# Side-chain swaps in a nanobody against a Clostridium DUF4318 protein

The target is a DUF4318 domain-containing protein from Clostridium.

Target sequence: MKLFRKTFVVELKDSLQYPSANTICDTILKQESNVEFISKEKPVIFKLDNVIYEVKITMARGGYELACKEIK

Starting nanobody (the binder), numbered sequentially: QVQLVESGGGLVQAGGSLRLSCVVSGSSISENLMGWYRQAPGKQRELVAAILPGGTTIYVDSVKGRFTISKDNAKKTVYLQMNSLKPEDTADYFCNLIPLGGNSESVWGQGTQVTVSS

Co-folded model of the target and the binder:
Amino acid sequence: MKLFRKTFVVELKDSLQYPSANTICDTILKQESNVEFISKEKPVIFKLDNVIYEVKITMARGGYELACKEIK
Amino acid sequence: QVQLVESGGGLVQAGGSLRLSCVVSGSSISENLMGWYRQAPGKQRELVAAILPGGTTIYVDSVKGRFTISKDNAKKTVYLQMNSLKPEDTADYFCNLIPLGGNSESVWGQGTQVTVSS
Repeated sequence: MKLFRKTFVVELKDSLQYPSANTICDTILKQESNVEFISKEKPVIFKLDNVIYEVKITMARGGYELACKEIK
Repeated sequence: QVQLVESGGGLVQAGGSLRLSCVVSGSSISENLMGWYRQAPGKQRELVAAILPGGTTIYVDSVKGRFTISKDNAKKTVYLQMNSLKPEDTADYFCNLIPLGGNSESVWGQGTQVTVSS
């Protein structure tokens, strides 16, 4: 049984640049190998463990990061 | 066996409108992610719009404000209203059922062609 995450953060390798859709998709695939993309363009949306996540680009701690939030 | 059948495609002039329908048999749609995807020749199939069980709708940026996804759970039908059509909307449009929960694979329709002329 996998742990459900309503929200989680994925760190960007280069957090000083606003990420492209390709960068977002590549970054998520490196962290989570069991991903099915629903949208590979903005907004980037993926299914992981039967949960649908939308990727939000947020500014935190002096850089950009990816906030993956469950959508229903 | 779950089947998805799209209809409503055709030839339309730029600025025109079309309404696509997707009728689902063999399953309900209320608990599933329902989506419209499109594929132009030589390109990858891409999301256009999706609607989730809770009613959240998603649109890719290129269609926001022009396209509207909706569904009728009782009729097992998903719709895509396409307004202000552009030549770059020309593609084969596919309905997709993505199960949420369980272990089922997604199901695709056979597609309906939309051609937008200038």

All structures and outcomes here are predictions, untested by experiment.

## G54D+P99Y

With G54D+P99Y, predicted binding is much weaker than for the parent sequence, the best design so far. Originally, the binder's Gly54 in CDR2 grazes target Lys72, and its Pro99 in CDR3 makes a backbone hydrogen bond to target Lys47. The variant has no reliable pose, so neither swap can be singled out.

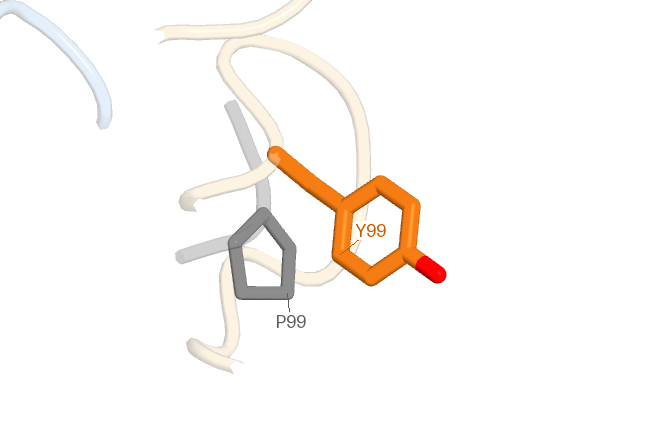
P99Y, with no target residue near enough to draw; close-ups show old side chains in gray, new ones in orange and target residues in blue. Only one of the repeated predictions is pictured each time, with dashes for its possible hydrogen bonds; the discussion ignores those that don't recur across predictions.

## G54T+G101S

G54T+G101S ranks higher and becomes the parent sequence. Unlike glycine, the binder's Thr54 packs against target Lys72 and hydrogen-bonds to its backbone, while Ser101 in CDR3 only brushes target Asn50, as before. Elsewhere in the binder, Leu33 gains target Ile38 and Leu52 loses target Ile52. Threonine, offering both a hydroxyl and a methyl group, is the likelier contributor, although it is not tested alone.

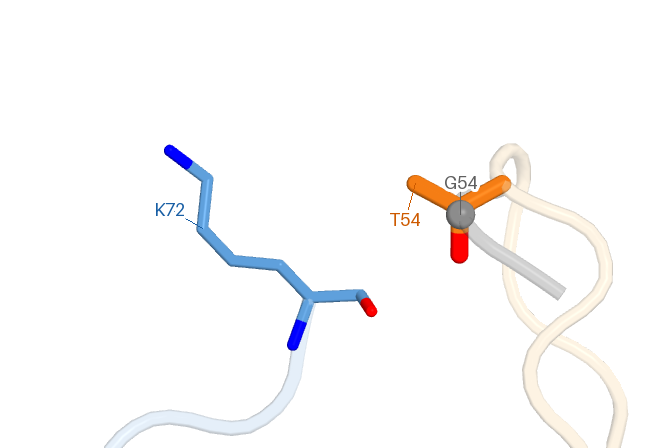
G54T beside target Lys72.

## L100K+S106H

L100K+S106H is predicted to bind far worse. In CDR3, Lys100 gives up leucine's packing on target Ile52 and makes a backbone hydrogen bond to target Lys47. The binder's His106 hydrogen-bonds to target Glu36, which serine hardly reached, and its Asp61 meets target Lys42. These gains may not repay the lost hydrophobic contact, and the pair is dropped.

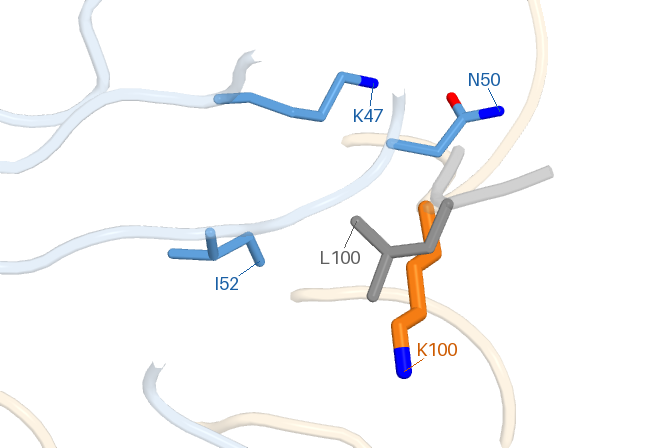
L100K with target Lys47, Asn50 and Ile52.

## I58R

This step, I58R, is predicted to boost binding and is carried forward. The binder's Arg58 in CDR2 retains isoleucine's packing on target Ile45 and Ile71 and adds a salt bridge to target Glu54. Arginine seems to suit this mixed surface because its aliphatic stem covers the hydrophobic residues while its charged tip reaches the carboxylate.

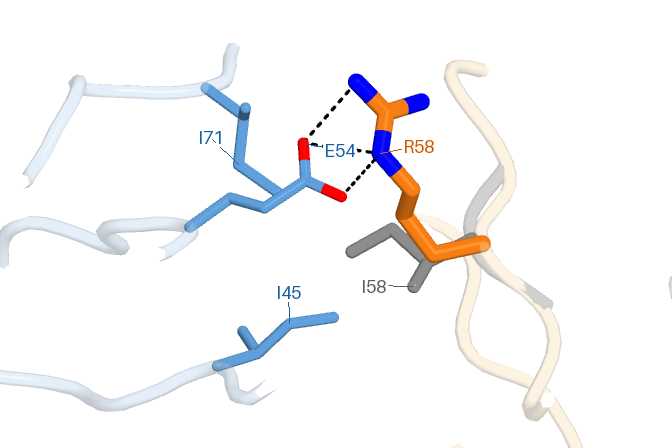
I58R with target Ile45, Glu54 and Ile71.

## S101N+S106G

Predicted binding is much weaker with S101N+S106G. The binder's serines at 101 and 106 lightly touch target Asn50 and Glu36, respectively, whereas their replacements hold no steady contact. Binder Ile98 also loses its packing on target Ile38. A shift in CDR3 could explain so large a drop, and both serines stay.

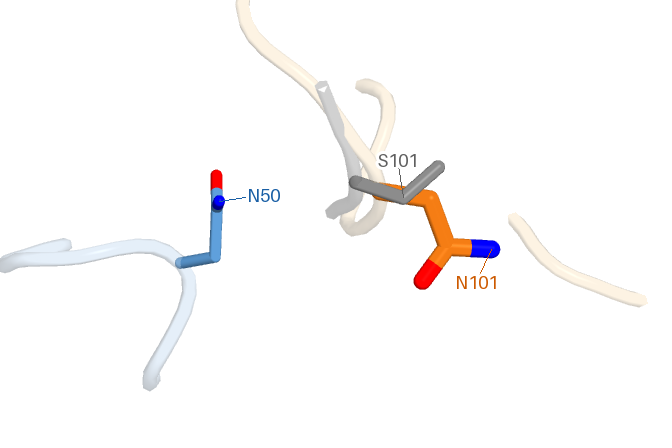
S101N near target Asn50.

## S106D

S106D alone ranks lower and is not kept. Where the binder's serine grazes target Glu36, aspartate brings one negative charge close to another, making repulsion the likely cause.

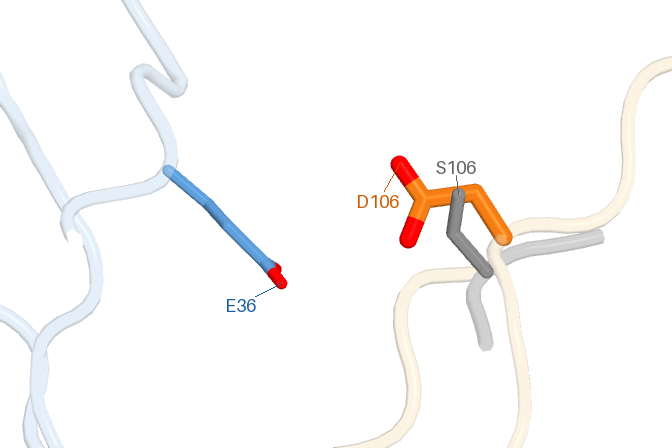
S106D beside target Glu36.

## E31D

E31D leaves predicted binding essentially unchanged. Neither acid at this CDR1 position contacts the target steadily, so the shorter side chain probably matters little. The parent sequence keeps Glu31.

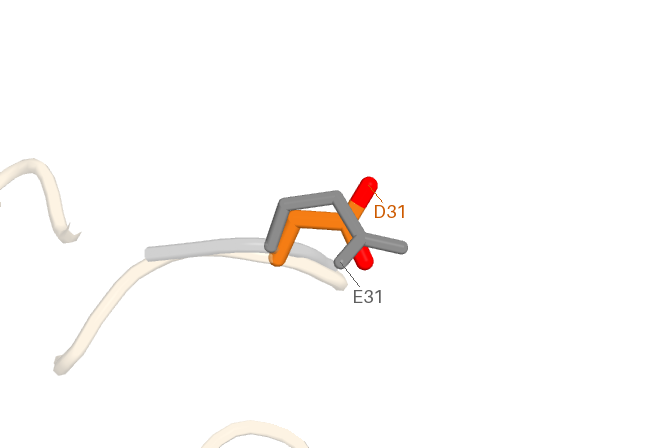
E31D, with no target residue within drawing range.

## L100Y+S106T

The pair L100Y+S106T ranks far lower and is discarded. The binder's Tyr100 still packs on target Ile52, while Thr106 loses serine's faint contact with target Glu36. In CDR2, Thr56 loses its hydrogen bond to the backbone of target Lys72, and Arg58 comes away from target Ile71. The bulkier ring may displace the binder, though the threonine could contribute.

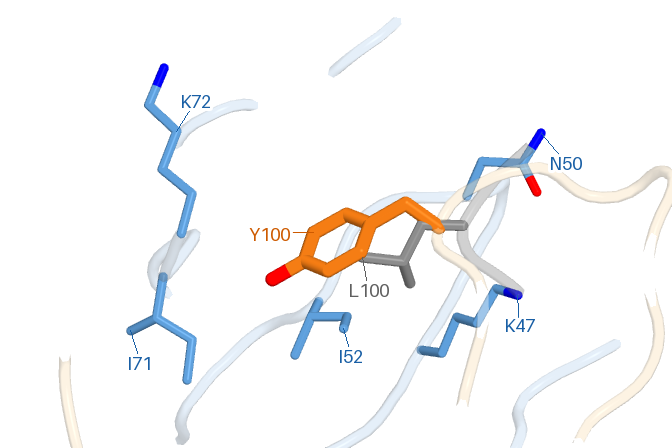
L100Y among target Lys47, Asn50, Ile52, Ile71 and Lys72.

## R58K+Y59I

R58K+Y59I is predicted to diminish binding sharply, so the parent sequence stands. The binder's Lys58 preserves the salt bridge to target Glu54 and the packing on Ile45 and Ile71, and also packs against Glu54. Its neighbor Ile59 skims target Pro43, as tyrosine does. The contacts do not explain the loss.

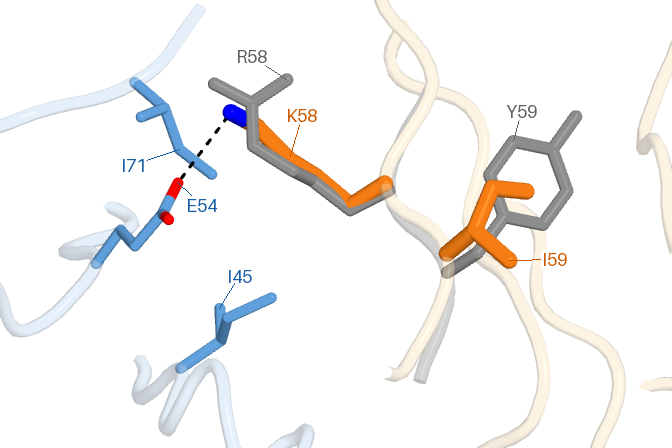
R58K+Y59I with target Ile45, Glu54 and Ile71.

## Y59F+S106R

Predicted binding is stronger with Y59F+S106R, and both swaps enter the parent sequence. The binder's Phe59 remains marginal to target Pro43. Arg106, however, replaces serine's glancing contact with a salt bridge to target Glu36 and a hydrogen bond to the backbone of target Phe37. A long, positive side chain plausibly suits this acidic strand, consistent with the S106D result, but Phe59 may share the credit.

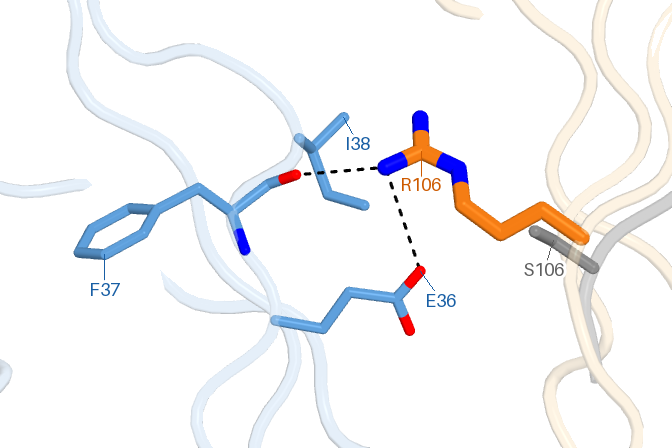
S106R with target Glu36, Phe37 and Ile38.

## R58N

R58N is predicted to bind much worse and is set aside. No dependable pose emerges. Short, neutral asparagine presumably supplies neither arginine's salt bridge to target Glu54 nor the packing on target Ile45 and Ile71 that isoleucine also provided.

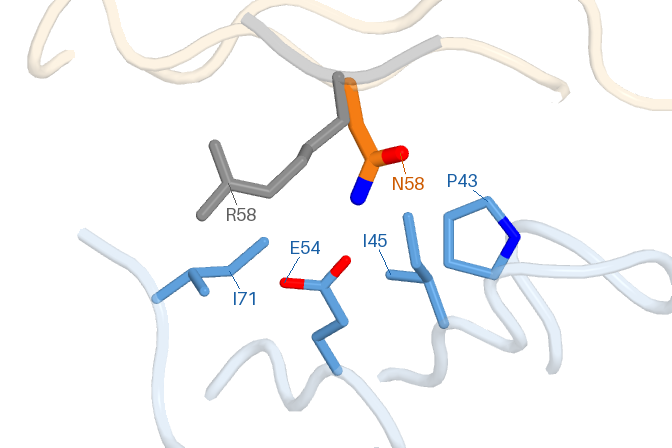
R58N laid onto the parent's pose, with target Pro43, Ile45, Glu54 and Ile71.

## L52M+T54R

Together, L52M+T54R rank far below the parent sequence, which is retained. In CDR2, Met52 keeps leucine's contacts with target Ile71 and Lys72 and adds target Ile52. The binder's Arg54 still packs on Lys72, but trades threonine's hydrogen bond for a positive charge beside that lysine. This trade is the more evident liability.

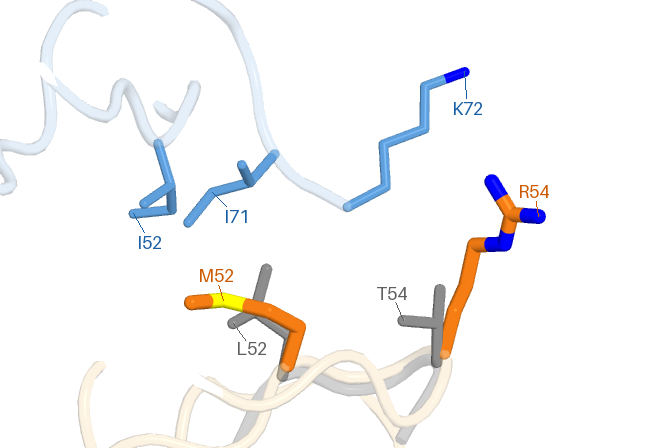
L52M+T54R with target Ile52, Ile71 and Lys72.

## T56D+P99A

A large fall in predicted binding follows T56D+P99A, and neither swap is kept. In the parent sequence, binder Thr56 hydrogen-bonds to the backbone of target Lys72, and the backbone of binder Pro99 bonds to target Lys47. The variant cannot be placed with confidence. Losing threonine's hydroxyl or proline's restraint on CDR3 could be responsible.

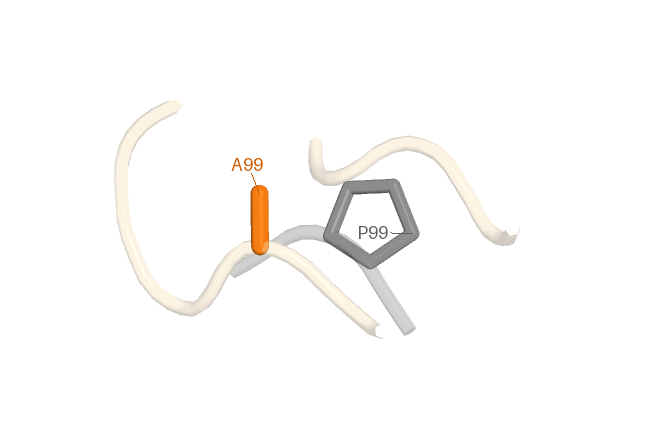
P99A, with no target residue close enough to show.

## S101Y+G102F

S101Y+G102F also ranks far lower and is dropped. The binder's Ser101 lies lightly against target Asn50, to which Gly102 makes a backbone hydrogen bond. With aromatic rings at both positions, the pose is uncertain. They may crowd the site or prevent a backbone turn that glycine permits.

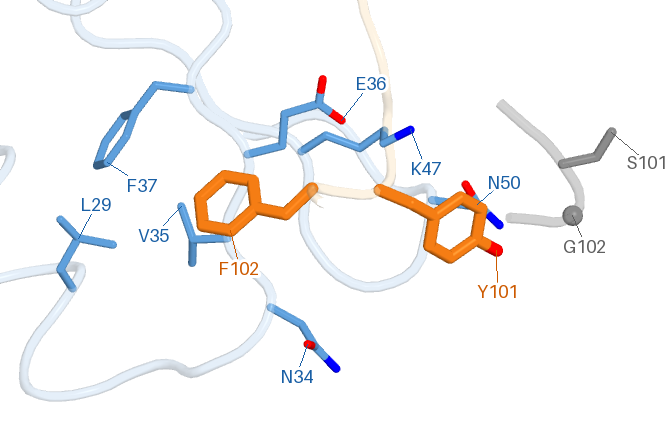
S101Y+G102F laid onto the parent's pose, with target residues including Glu36, Phe37, Lys47 and Asn50.

## L52F+S101E

L52F+S101E is predicted to bind worse and is not adopted. The binder's Phe52 adds target Ile52 to leucine's contacts with Ile71 and Lys72, and its Asp61 packs on target Lys42. Like serine, binder Glu101 only grazes target Asn50. These contacts offer no clear reason for the decline.

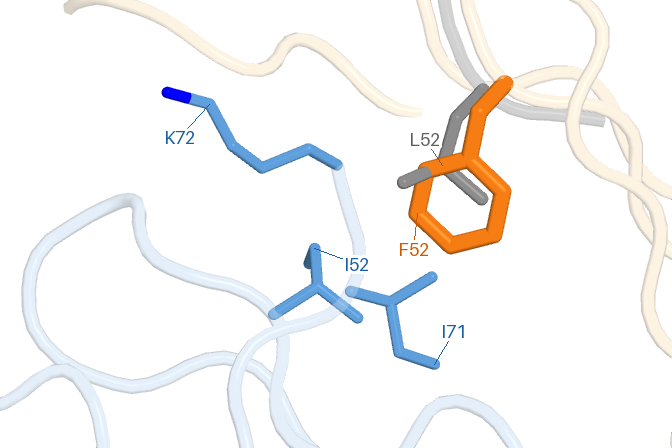
L52F with target Ile52, Ile71 and Lys72.

## L100N+S101G

With L100N+S101G, predicted binding is far weaker, and the parent sequence stays. The binder's Asn100 abandons leucine's packing on target Ile52 and finds no stable partner, while Gly101 merely brushes target Lys47 and Asn50. Loss of the hydrophobic contact is a likely cause, perhaps compounded by a looser loop.

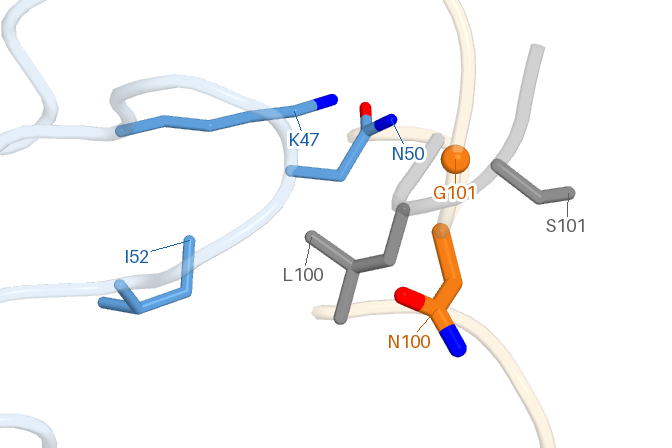
L100N+S101G with target Lys47, Asn50 and Ile52.

## L100Q

On its own, L100Q is predicted to diminish binding greatly. It yields no trustworthy pose, and Leu100 is kept. This step isolates the position and suggests that a polar amide cannot replace leucine against target Ile52. Since tyrosine kept that contact in a pair that also ranked far lower, shape may matter too.

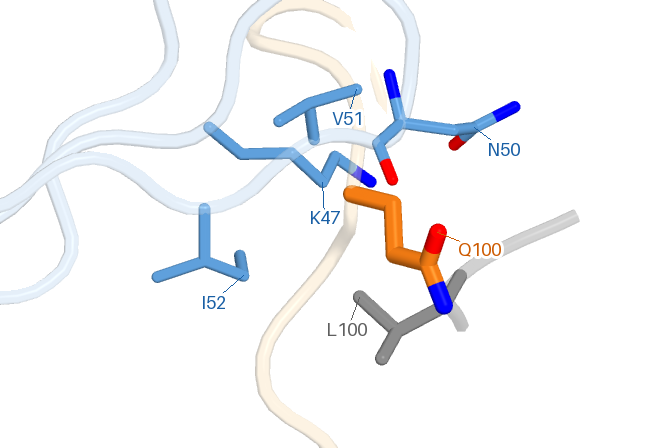
L100Q laid onto the parent's pose, with target Lys47, Asn50, Val51 and Ile52.

## F59W+I98Y

F59W+I98Y ranks lower and is not carried forward. The binder's Trp59 remains peripheral to target Pro43. In CDR3, Tyr98 keeps isoleucine's contact with target Ile38, adds packing on Glu36 and Lys47, and hydrogen-bonds to Glu36. Binder Asp61 also meets target Lys42. However, Arg106 loses its salt bridge and Gly102 its bond to target Asn50, so tyrosine may gain its contacts at its neighbors' expense.

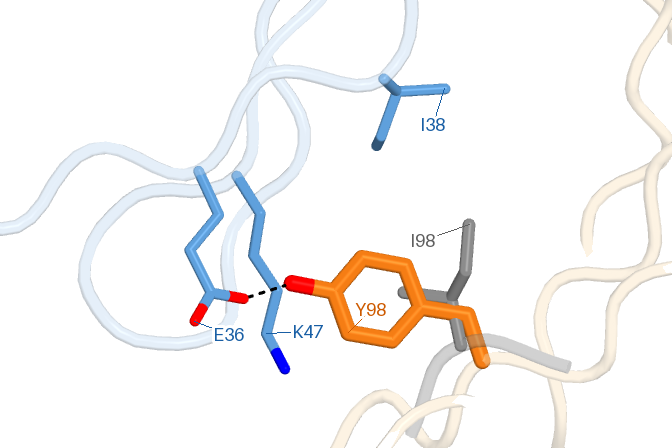
I98Y with target Glu36, Ile38 and Lys47.

## P99D+R106S

P99D+R106S is predicted to bind far worse, leaving the parent sequence in place. The binder's Asp99 keeps the backbone hydrogen bond to target Lys47, but Ser106 forfeits arginine's salt bridge to target Glu36 and its bond to the Phe37 backbone. That loss probably contributes, as may the removal of proline's rigidity.

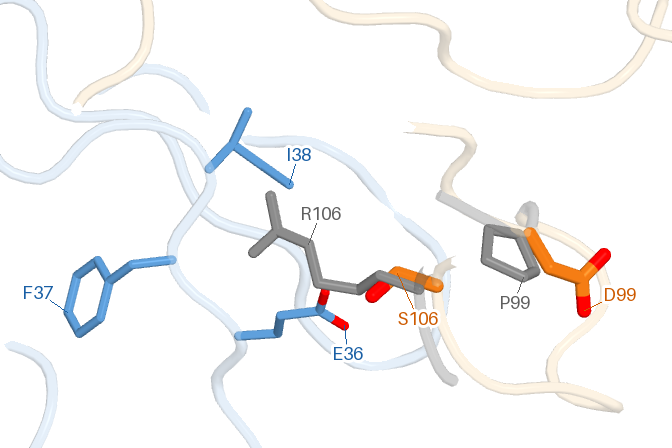
P99D+R106S with target Glu36, Phe37 and Ile38.

## The resulting design

The best design carries G54T+I58R+Y59F+G101S+S106R. It ranks far higher than the starting nanobody, and its interface is predicted with confidence.

Final sequence: QVQLVESGGGLVQAGGSLRLSCVVSGSSISENLMGWYRQAPGKQRELVAAILPTGTTRFVDSVKGRFTISKDNAKKTVYLQMNSLKPEDTADYFCNLIPLSGNSERVWGQGTQVTVSS

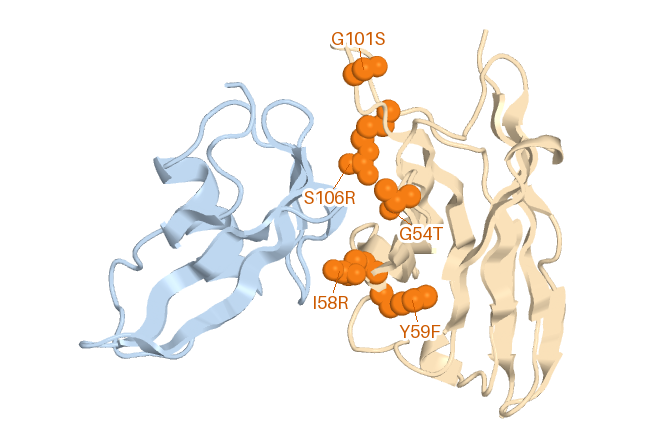
The final complex, with the target in pale blue, the binder in pale orange and side chains that differ from the start as orange spheres.

## What this target wants from a binder

The predictions favor hydrophobic packing flanked by complementary charges. The binder's Leu33, Leu47 and Ile98 cover target Ile38, Leu33 and Leu100 meet target Ile52, and Leu52 rests on target Ile71 and Lys72. Arginine is favored at binder position 58, where it combines packing with a salt bridge to target Glu54, and probably at 106, facing target Glu36. The evidence from single swaps is clearest for Arg58 and Leu100.

Hydrogen bonds complete the modelled interface. The binder's small, hydroxyl-bearing Thr54 and Thr56 engage the backbone of target Lys72, while framework Tyr37 and Asp61 bond to the backbones of target Ile38 and Lys42. In CDR3, the backbones of Pro99 and Gly102 hold target Lys47 and Asn50. Both residues seem worth preserving, although they were replaced only in paired swaps.

The predictions argue against an acid at binder position 106, polar replacements for Leu100 and a short, neutral amide at 58. More tentatively, they disfavor a positive charge at 54 and aromatic bulk at 98 and 100 to 102. Added contacts alone do not ensure stronger predicted binding, especially when they displace existing ones.